# Tuning a nanobody against a Rap1a immunity protein domain

The starting design was a 112-residue nanobody (VHH) modelled against a Rap1a immunity protein domain-containing protein from Rhodobacterales. The structures and all effects on binding here are a computer model's estimates, not measurements.

Target: MRKFTLLAALSLALTAGTADARKTYSGTEAAALRCAAILSVVPTAASKVGLISQKDVSLFHLMSGLILTKYVSGNERQKANAFKTVTQRYSSQEHVRDFQTKAKTCLRQFPI

Starting nanobody: EVQLVESGGGLVQAGGSLRLSCVASGIDGDIAAIAWYRQPPGNERDWVATIVLERTTYADSVKGRFTVSRDNAKNTLYLQMNSLEPEDTATYYCWDIFESIWGQGTLVTVSS

In silico complex, binder last:
Amino acid sequence: MRKFTLLAALSLALTAGTADARKTYSGTEAAALRCAAILSVVPTAASKVGLISQKDVSLFHLMSGLILTKYVSGNERQKANAFKTVTQRYSSQEHVRDFQTKAKTCLRQFPI
Amino acid sequence: EVQLVESGGGLVQAGGSLRLSCVASGIDGDIAAIAWYRQPPGNERDWVATIVLERTTYADSVKGRFTVSRDNAKNTLYLQMNSLEPEDTATYYCWDIFESIWGQGTLVTVSS
């Protein structure tokens, strides 16, 4: 009975993760994904040129993760796939411009 | 346009205290993400401390001696500097991380 329960739990976890890996986001959740992306990608790039400290990079990554946790539905794989897609959809210049023009609005719209 | 103005610098004896202010003005005058940097004479600009929303980070060299605080009603960020050492002598700048705007700087001189 305990062996069967473990196998069933593992099967459900694998099925849920695989079935839910492709999730499309729109509206407010798509906006949250964009915000999380710019708050992660731009500080990472800035640290490589010495403009921002490593402690600040870690802080912005935490904030990006909190937005994903609080405002984006789905499991970890769905969020990771969507985050990667949003990150790759925009050029480096578009990321930087959006950070400079939208980061404050992001934090007001998605308080953490 | 966002503008940042630092004030409160001056000459102080070692072991003393000083409080710097960074006043933000402009269309989105919120102080959502501000960092303090300092440039010692003849040296490169070093990171001192950062505040993003309610989260603060400090350089190891100032941790426990410097404190960042914010007064949102005045759109002002403060840097409280205690137990000052001659090595703290520098021009101190505030930097709006999201707008990528620097203040003009305020000079702090710590004498022996």

Numbering is sequential along each chain, with no antibody scheme applied.

The nanobody sat on a mostly helical surface. Its CDR3 residues I97 and F98 covered target F60 and F99, while V52 in CDR2 touched target L59, F60 and M63. On one side, binder W47, T50 and T57 hydrogen-bonded to target D56. On the other, binder E99 and D28 formed salt bridges with target K104 and R108, respectively.

## Trial 1: D96N+I97L+S100D

With D96N+I97L+S100D, the nanobody was predicted to bind far more loosely than the starting design. I97 had rested against target F60 and F99, while D96 and S100 only grazed target K104 and Q100. The variant had no reliable pose, so the damage could not be traced to one CDR3 swap.

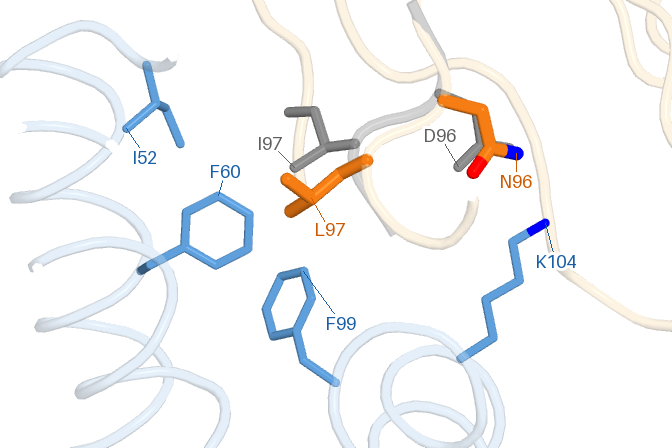
I97L and D96N laid onto the earlier pose, with old side chains gray, new ones orange, and target I52, F60, F99 and K104 blue. Each close-up shows one of several predicted models, with close polar atoms joined by dashes; the text goes by what most predictions agree on, which may be fewer bonds.

## Trial 2: I97L+S100G

For I97L+S100G, predicted binding dropped steeply, again without a dependable pose. I97L was common to both trials and so became the suspect. Leucine is as greasy as isoleucine but branches farther from the backbone, which may fit poorly against the two target phenylalanines.

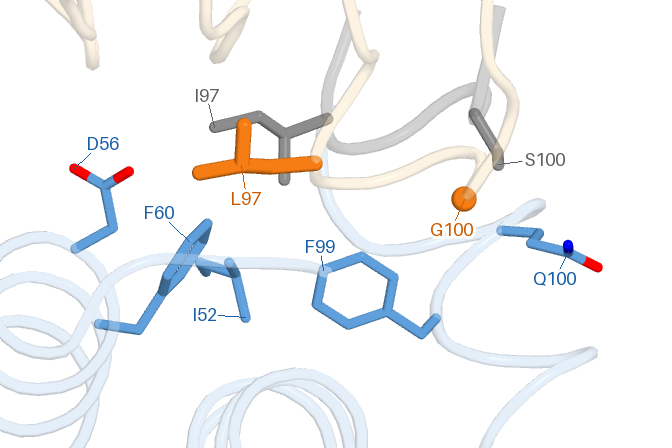
I97L and S100G with target I52, D56, F60, F99 and Q100.

## Trial 3: D30F+F98L

Grafting D30F+F98L onto the starting design greatly loosened its modelled grip. D30 in CDR1 had only skimmed target K104 and R108, whereas F98 lay against target F60, F99, A103, K104 and L107. No convincing pose emerged. Leucine probably could not cover as much surface as the ring, though D30F may also have hurt.

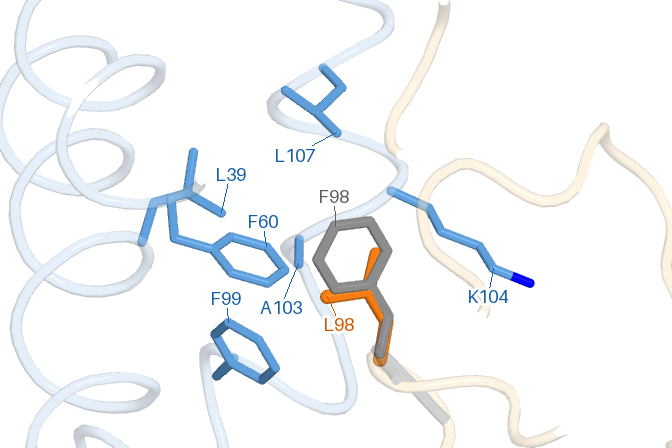
F98L laid onto the earlier pose, with target L39, F60, F99, A103, K104 and L107.

## Trial 4: E54R+R55Y

E54R+R55Y was predicted to be highly beneficial for binding, and the variant became the best design so far. In CDR2, E54 had lacked a steady partner and R55 had leaned on target L59. Y55 kept that contact, both new residues hydrogen-bonded to the backbone of target I112, and binder T57 now reached L59 too.

I112 ends the target chain as modelled, so replacing an acid with a hydrogen-bond donor plausibly suited it. Tyrosine offers both a ring to lay against leucine and a hydroxyl to bond with. The two swaps shared the credit.

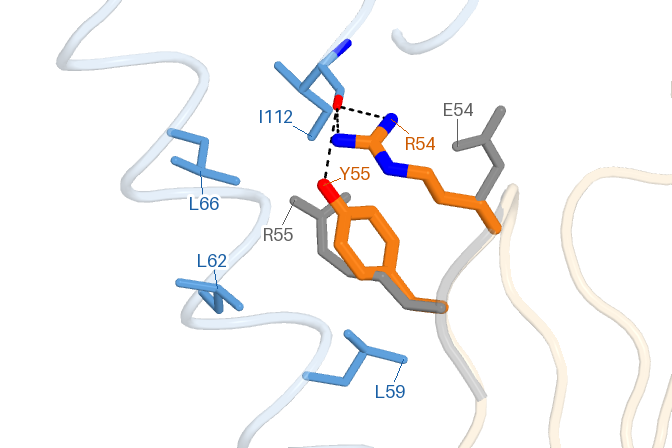
R55Y and E54R with target L59, L62, L66 and I112.

## Trial 5: D28Y+V52M+W95F

Carrying D28Y+V52M+W95F, the modelled complex appeared about as stable as the best design so far, and the swaps were not kept. M52 touched target L59, F60 and M63 just as valine had, suggesting some latitude in hydrophobic size. Y28 gave up a faint contact with target R108. F95 only brushed target L51, and binder I97 took over tryptophan's contact with target I52. Binder Y55 also lost its bond to target I112, at no evident net cost.

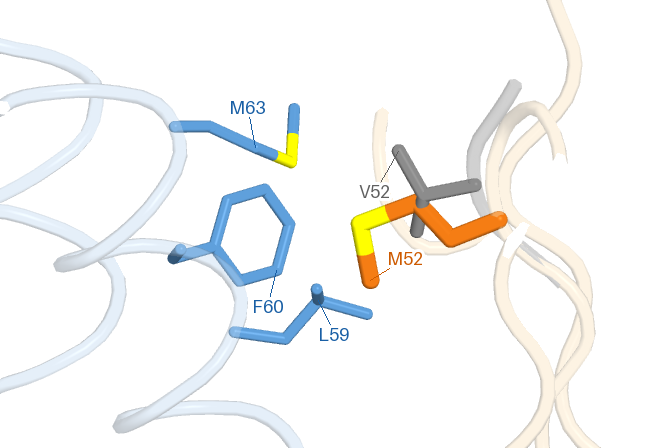
V52M with target L59, F60 and M63.

## Trial 6: I31L

I31L gave a nanobody predicted to bind about as tightly as the best design so far, and it was left behind. Neither side chain at this CDR1 position had a steady target contact, which probably explains the indifference. Binder D30 gained a contact with target K104, while T57 lost one with target L59.

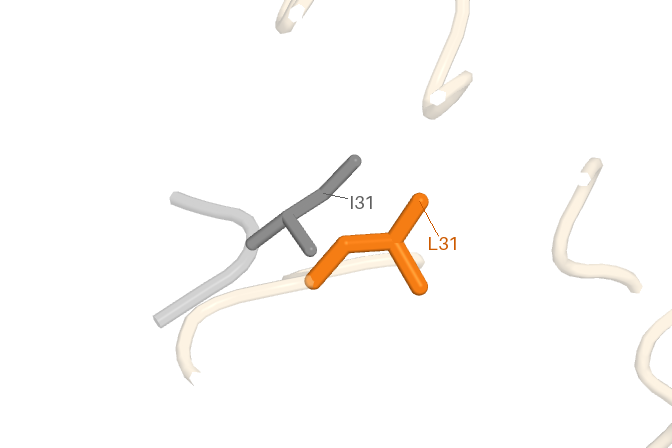
I31L, with no target residue close enough to be drawn.

## Trial 7: W95Y+F98N

With W95Y+F98N, computed binding fell sharply and no trustworthy pose remained. W95 had touched target I52, and F98 had by now added target L39 to its neighbors. A small polar asparagine seems a poor match for that largely hydrophobic patch, although W95Y was not tested separately.

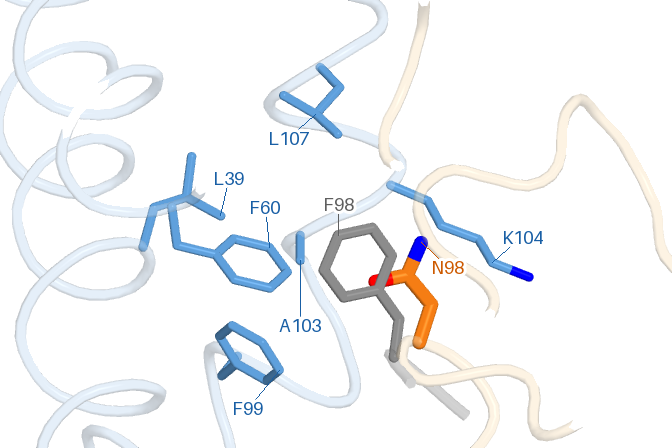
F98N laid onto the earlier pose, with target L39, F60, F99, A103, K104 and L107.

## Trial 8: L53F+Y55F+F98L

Adding L53F+Y55F+F98L to the best design so far severely weakened its predicted hold. The swaps enlarged the residue touching target L107, removed the hydroxyl available to target I112, and took away the F98 ring. The model found no reliable placement. F98L was the likeliest cause, since trial 3 had also carried it.

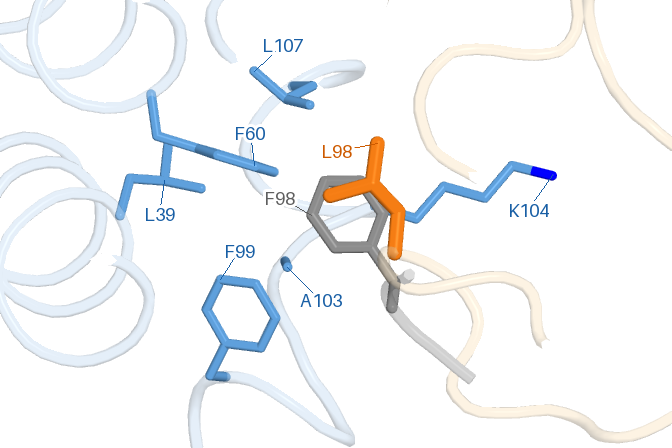
F98L with target L39, F60, F99, A103, K104 and L107.

## Trial 9: W95T+D96M+F98T

W95T+D96M+F98T was predicted to be very detrimental to binding. Small threonines replaced the aromatics facing target I52 and the patch around target F60, while methionine removed the salt bridge that D96 now made with target K104. With no credible pose to inspect, any of these losses could have mattered.

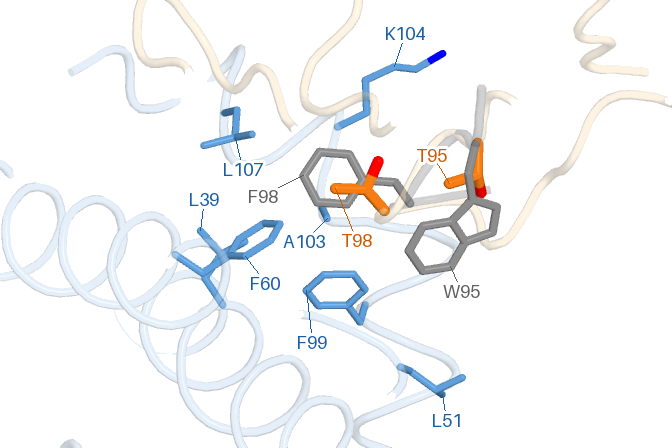
F98T and W95T with target L39, L51, F60, F99, A103, K104 and L107.

## Trial 10: T57L

With T57L, the computed complex looked far less stable than the best design so far and had no dependable pose. T57 in CDR2 had nestled against target K55 and L59 and hydrogen-bonded to target D56. This lone swap showed that the position was sensitive, presumably because leucine lacks the hydroxyl and needs more room beside a charged residue.

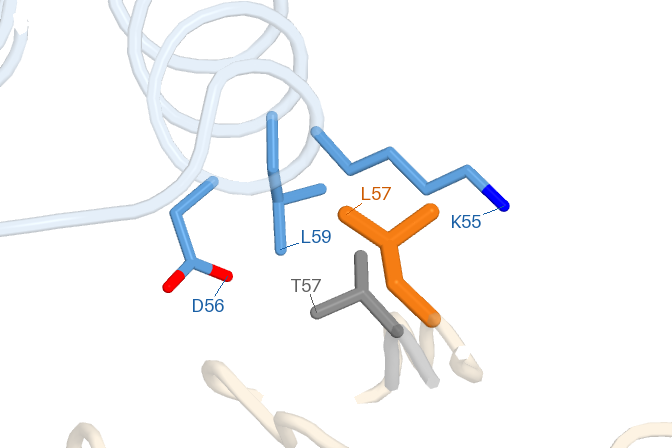
T57L with target K55, D56 and L59.

## Trial 11: Y55R+T57V+E99F

The Y55R+T57V+E99F variant was expected to be a far looser binder than the best design so far. It undid the tyrosine that bonded to target I112, removed the hydroxyl facing target D56, and eliminated E99's salt bridge with target K104. No pose could be trusted. Valine is close to threonine in shape, so the result fitted a need for the hydroxyl at 57, but the other swaps prevented a clean test.

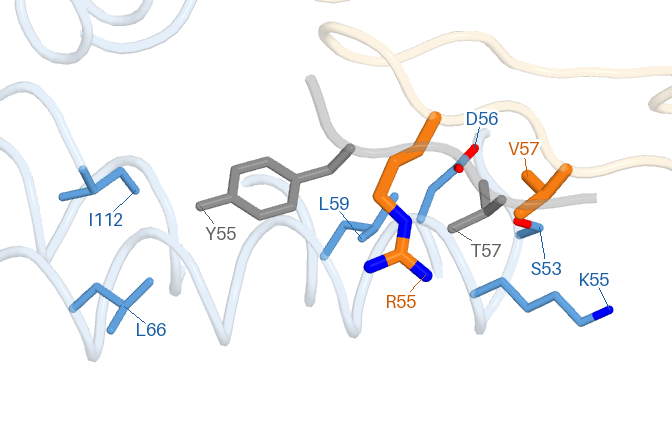
T57V and Y55R with target S53, K55, D56, L59, L66 and I112.

## Trial 12: S100K

For S100K, predicted binding went down a long way. Serine and lysine both just grazed target Q100, so the local contacts did not explain it. Farther off, binder Y55 gained target L66, but Y37 lost its hydrogen bond to the target L51 backbone, and W47 and T57 each lost a contact with target D56. An added positive charge in the vicinity of target K104 may have disturbed the fit.

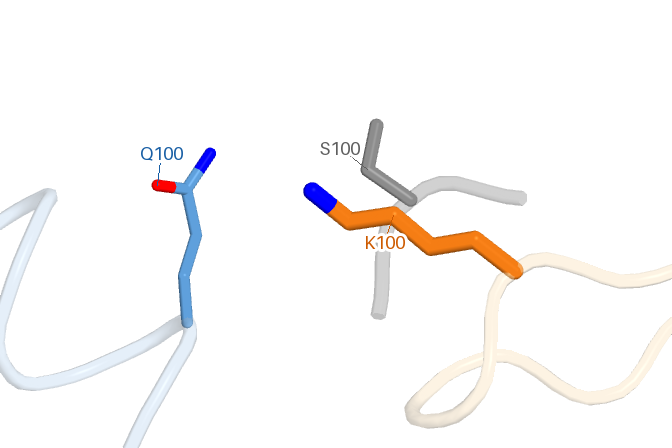
S100K with target Q100.

## Trial 13: T50L+V52T

Introducing T50L+V52T into CDR2 markedly loosened the modelled grip. L50 met target L59 instead of hydrogen-bonding to target D56, and T52 left target L59, F60 and M63 for I112. The whole pose shifted: binder Y37 moved from target L51 to D56, and framework W47 lost packing against target S53 and D56. Putting a greasy residue by the acid and a polar one by the hydrophobic patch apparently reversed what this surface favored.

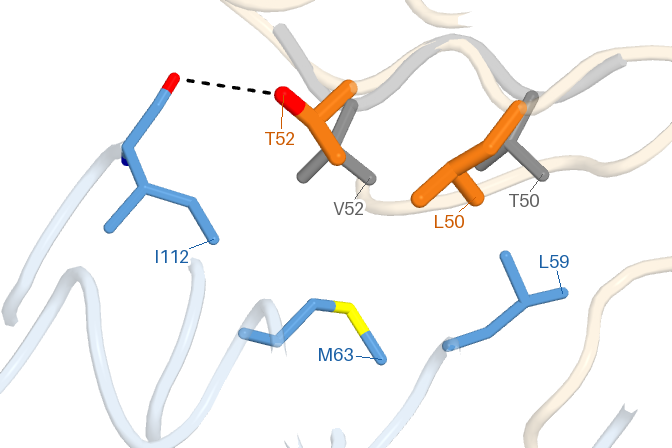
V52T and T50L, with the old binder laid onto the new pose, near target L59, M63 and I112.

## Trial 14: E99A

E99A was predicted to benefit binding, making this the new best design so far. Glutamate had lain against target K104 and formed a salt bridge with it, whereas alanine merely brushed target Q100. Meanwhile, binder A32 gained a contact with K104, and W95 gained one with target L51. Binder D96 already paired with that lysine, so the second acid may have been redundant, and trimming it perhaps let the loops settle closer.

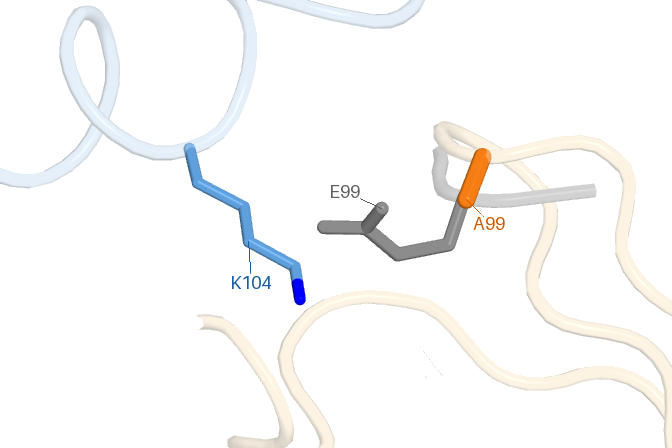
E99A with target K104.

## Trial 15: G29A+L53R+S100G

Carrying G29A+L53R+S100G, the modelled complex appeared more stable than the best design so far and took its place. R53 kept leucine's contact with target L107, presumably through its long aliphatic stem. A29 and G100 gave up faint contacts with target K104 and Q100.

CDR1 also changed its contacts. Binder I27 and I31 met target K104, and I31 reached target R108, while D30 lost its bonds to both and A32 left K104. No single swap could be credited. However, tolerance of S100G here strengthened the case against I97L in trial 2.

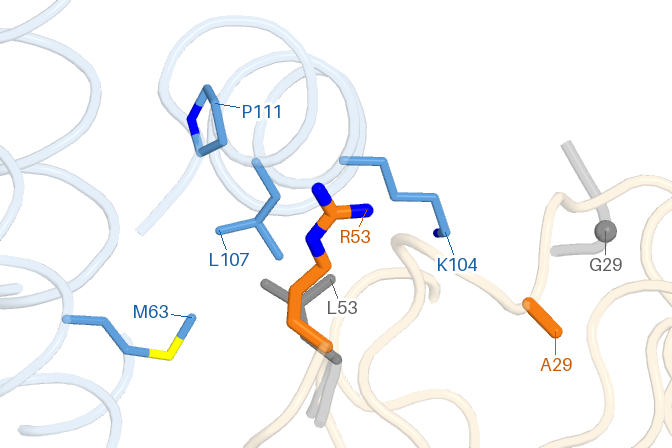
L53R and G29A with target M63, K104, L107 and P111.

## Trial 16: I97V+F98Y

I97V+F98Y produced a looser predicted binder than the best design so far and was not kept. The shorter V97 held target F60 but lost target F99. Y98 retained target F60, F99, A103 and K104 but lost L39 and L107. Binder A33's contact with target F60 and D96's salt bridge also disappeared. Even these conservative swaps seemed to spoil a close fit.

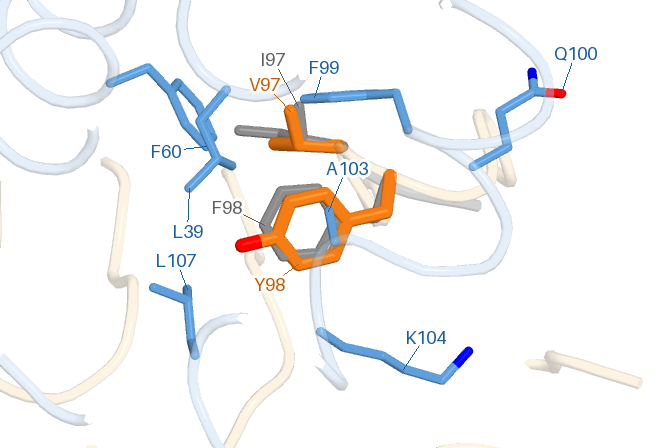
F98Y and I97V with target L39, F60, F99, Q100, A103, K104 and L107.

## The final design and what the target wants

The best design overall came from trial 15 and carried G29A+L53R+E54R+R55Y+E99A+S100G. It was predicted to bind far better than the start, with a confidently modelled interface.

Final nanobody: EVQLVESGGGLVQAGGSLRLSCVASGIDADIAAIAWYRQPPGNERDWVATIVRRYTTYADSVKGRFTVSRDNAKNTLYLQMNSLEPEDTATYYCWDIFAGIWGQGTLVTVSS

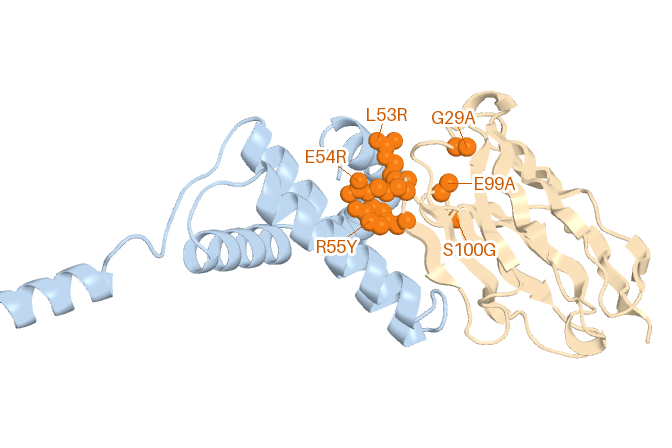
The final complex, with the target pale blue, the binder pale orange, and side chains that differ from the start as orange spheres.

The predictions favored a closely fitted hydrophobic center, with binder I97 and F98 against target F60 and F99, and F98 extending to target L39 and L107. Every variant that changed either residue did worse, though always alongside other swaps. Beside them, binder position 52 appeared to want a hydrophobic side chain, valine or methionine, facing target L59 and M63.

Around that center, the model preferred specific polar partners. Binder T50 and T57, together with W47, hydrogen-bonded to target D56, and R54 and Y55 bonded to the target I112 backbone. Binder D60, D96 and D28 paired with target K55, K104 and R108, respectively, although D28 seemed replaceable. Small residues suited binder positions 99 and 100.

The predictions argued against greasy replacements for the threonines facing target D56, reshaping the 97–98 pair, and placing lysine at binder position 100. They also warned against keeping a residue just for its salt bridge, since computed binding improved when E99 gave way to alanine.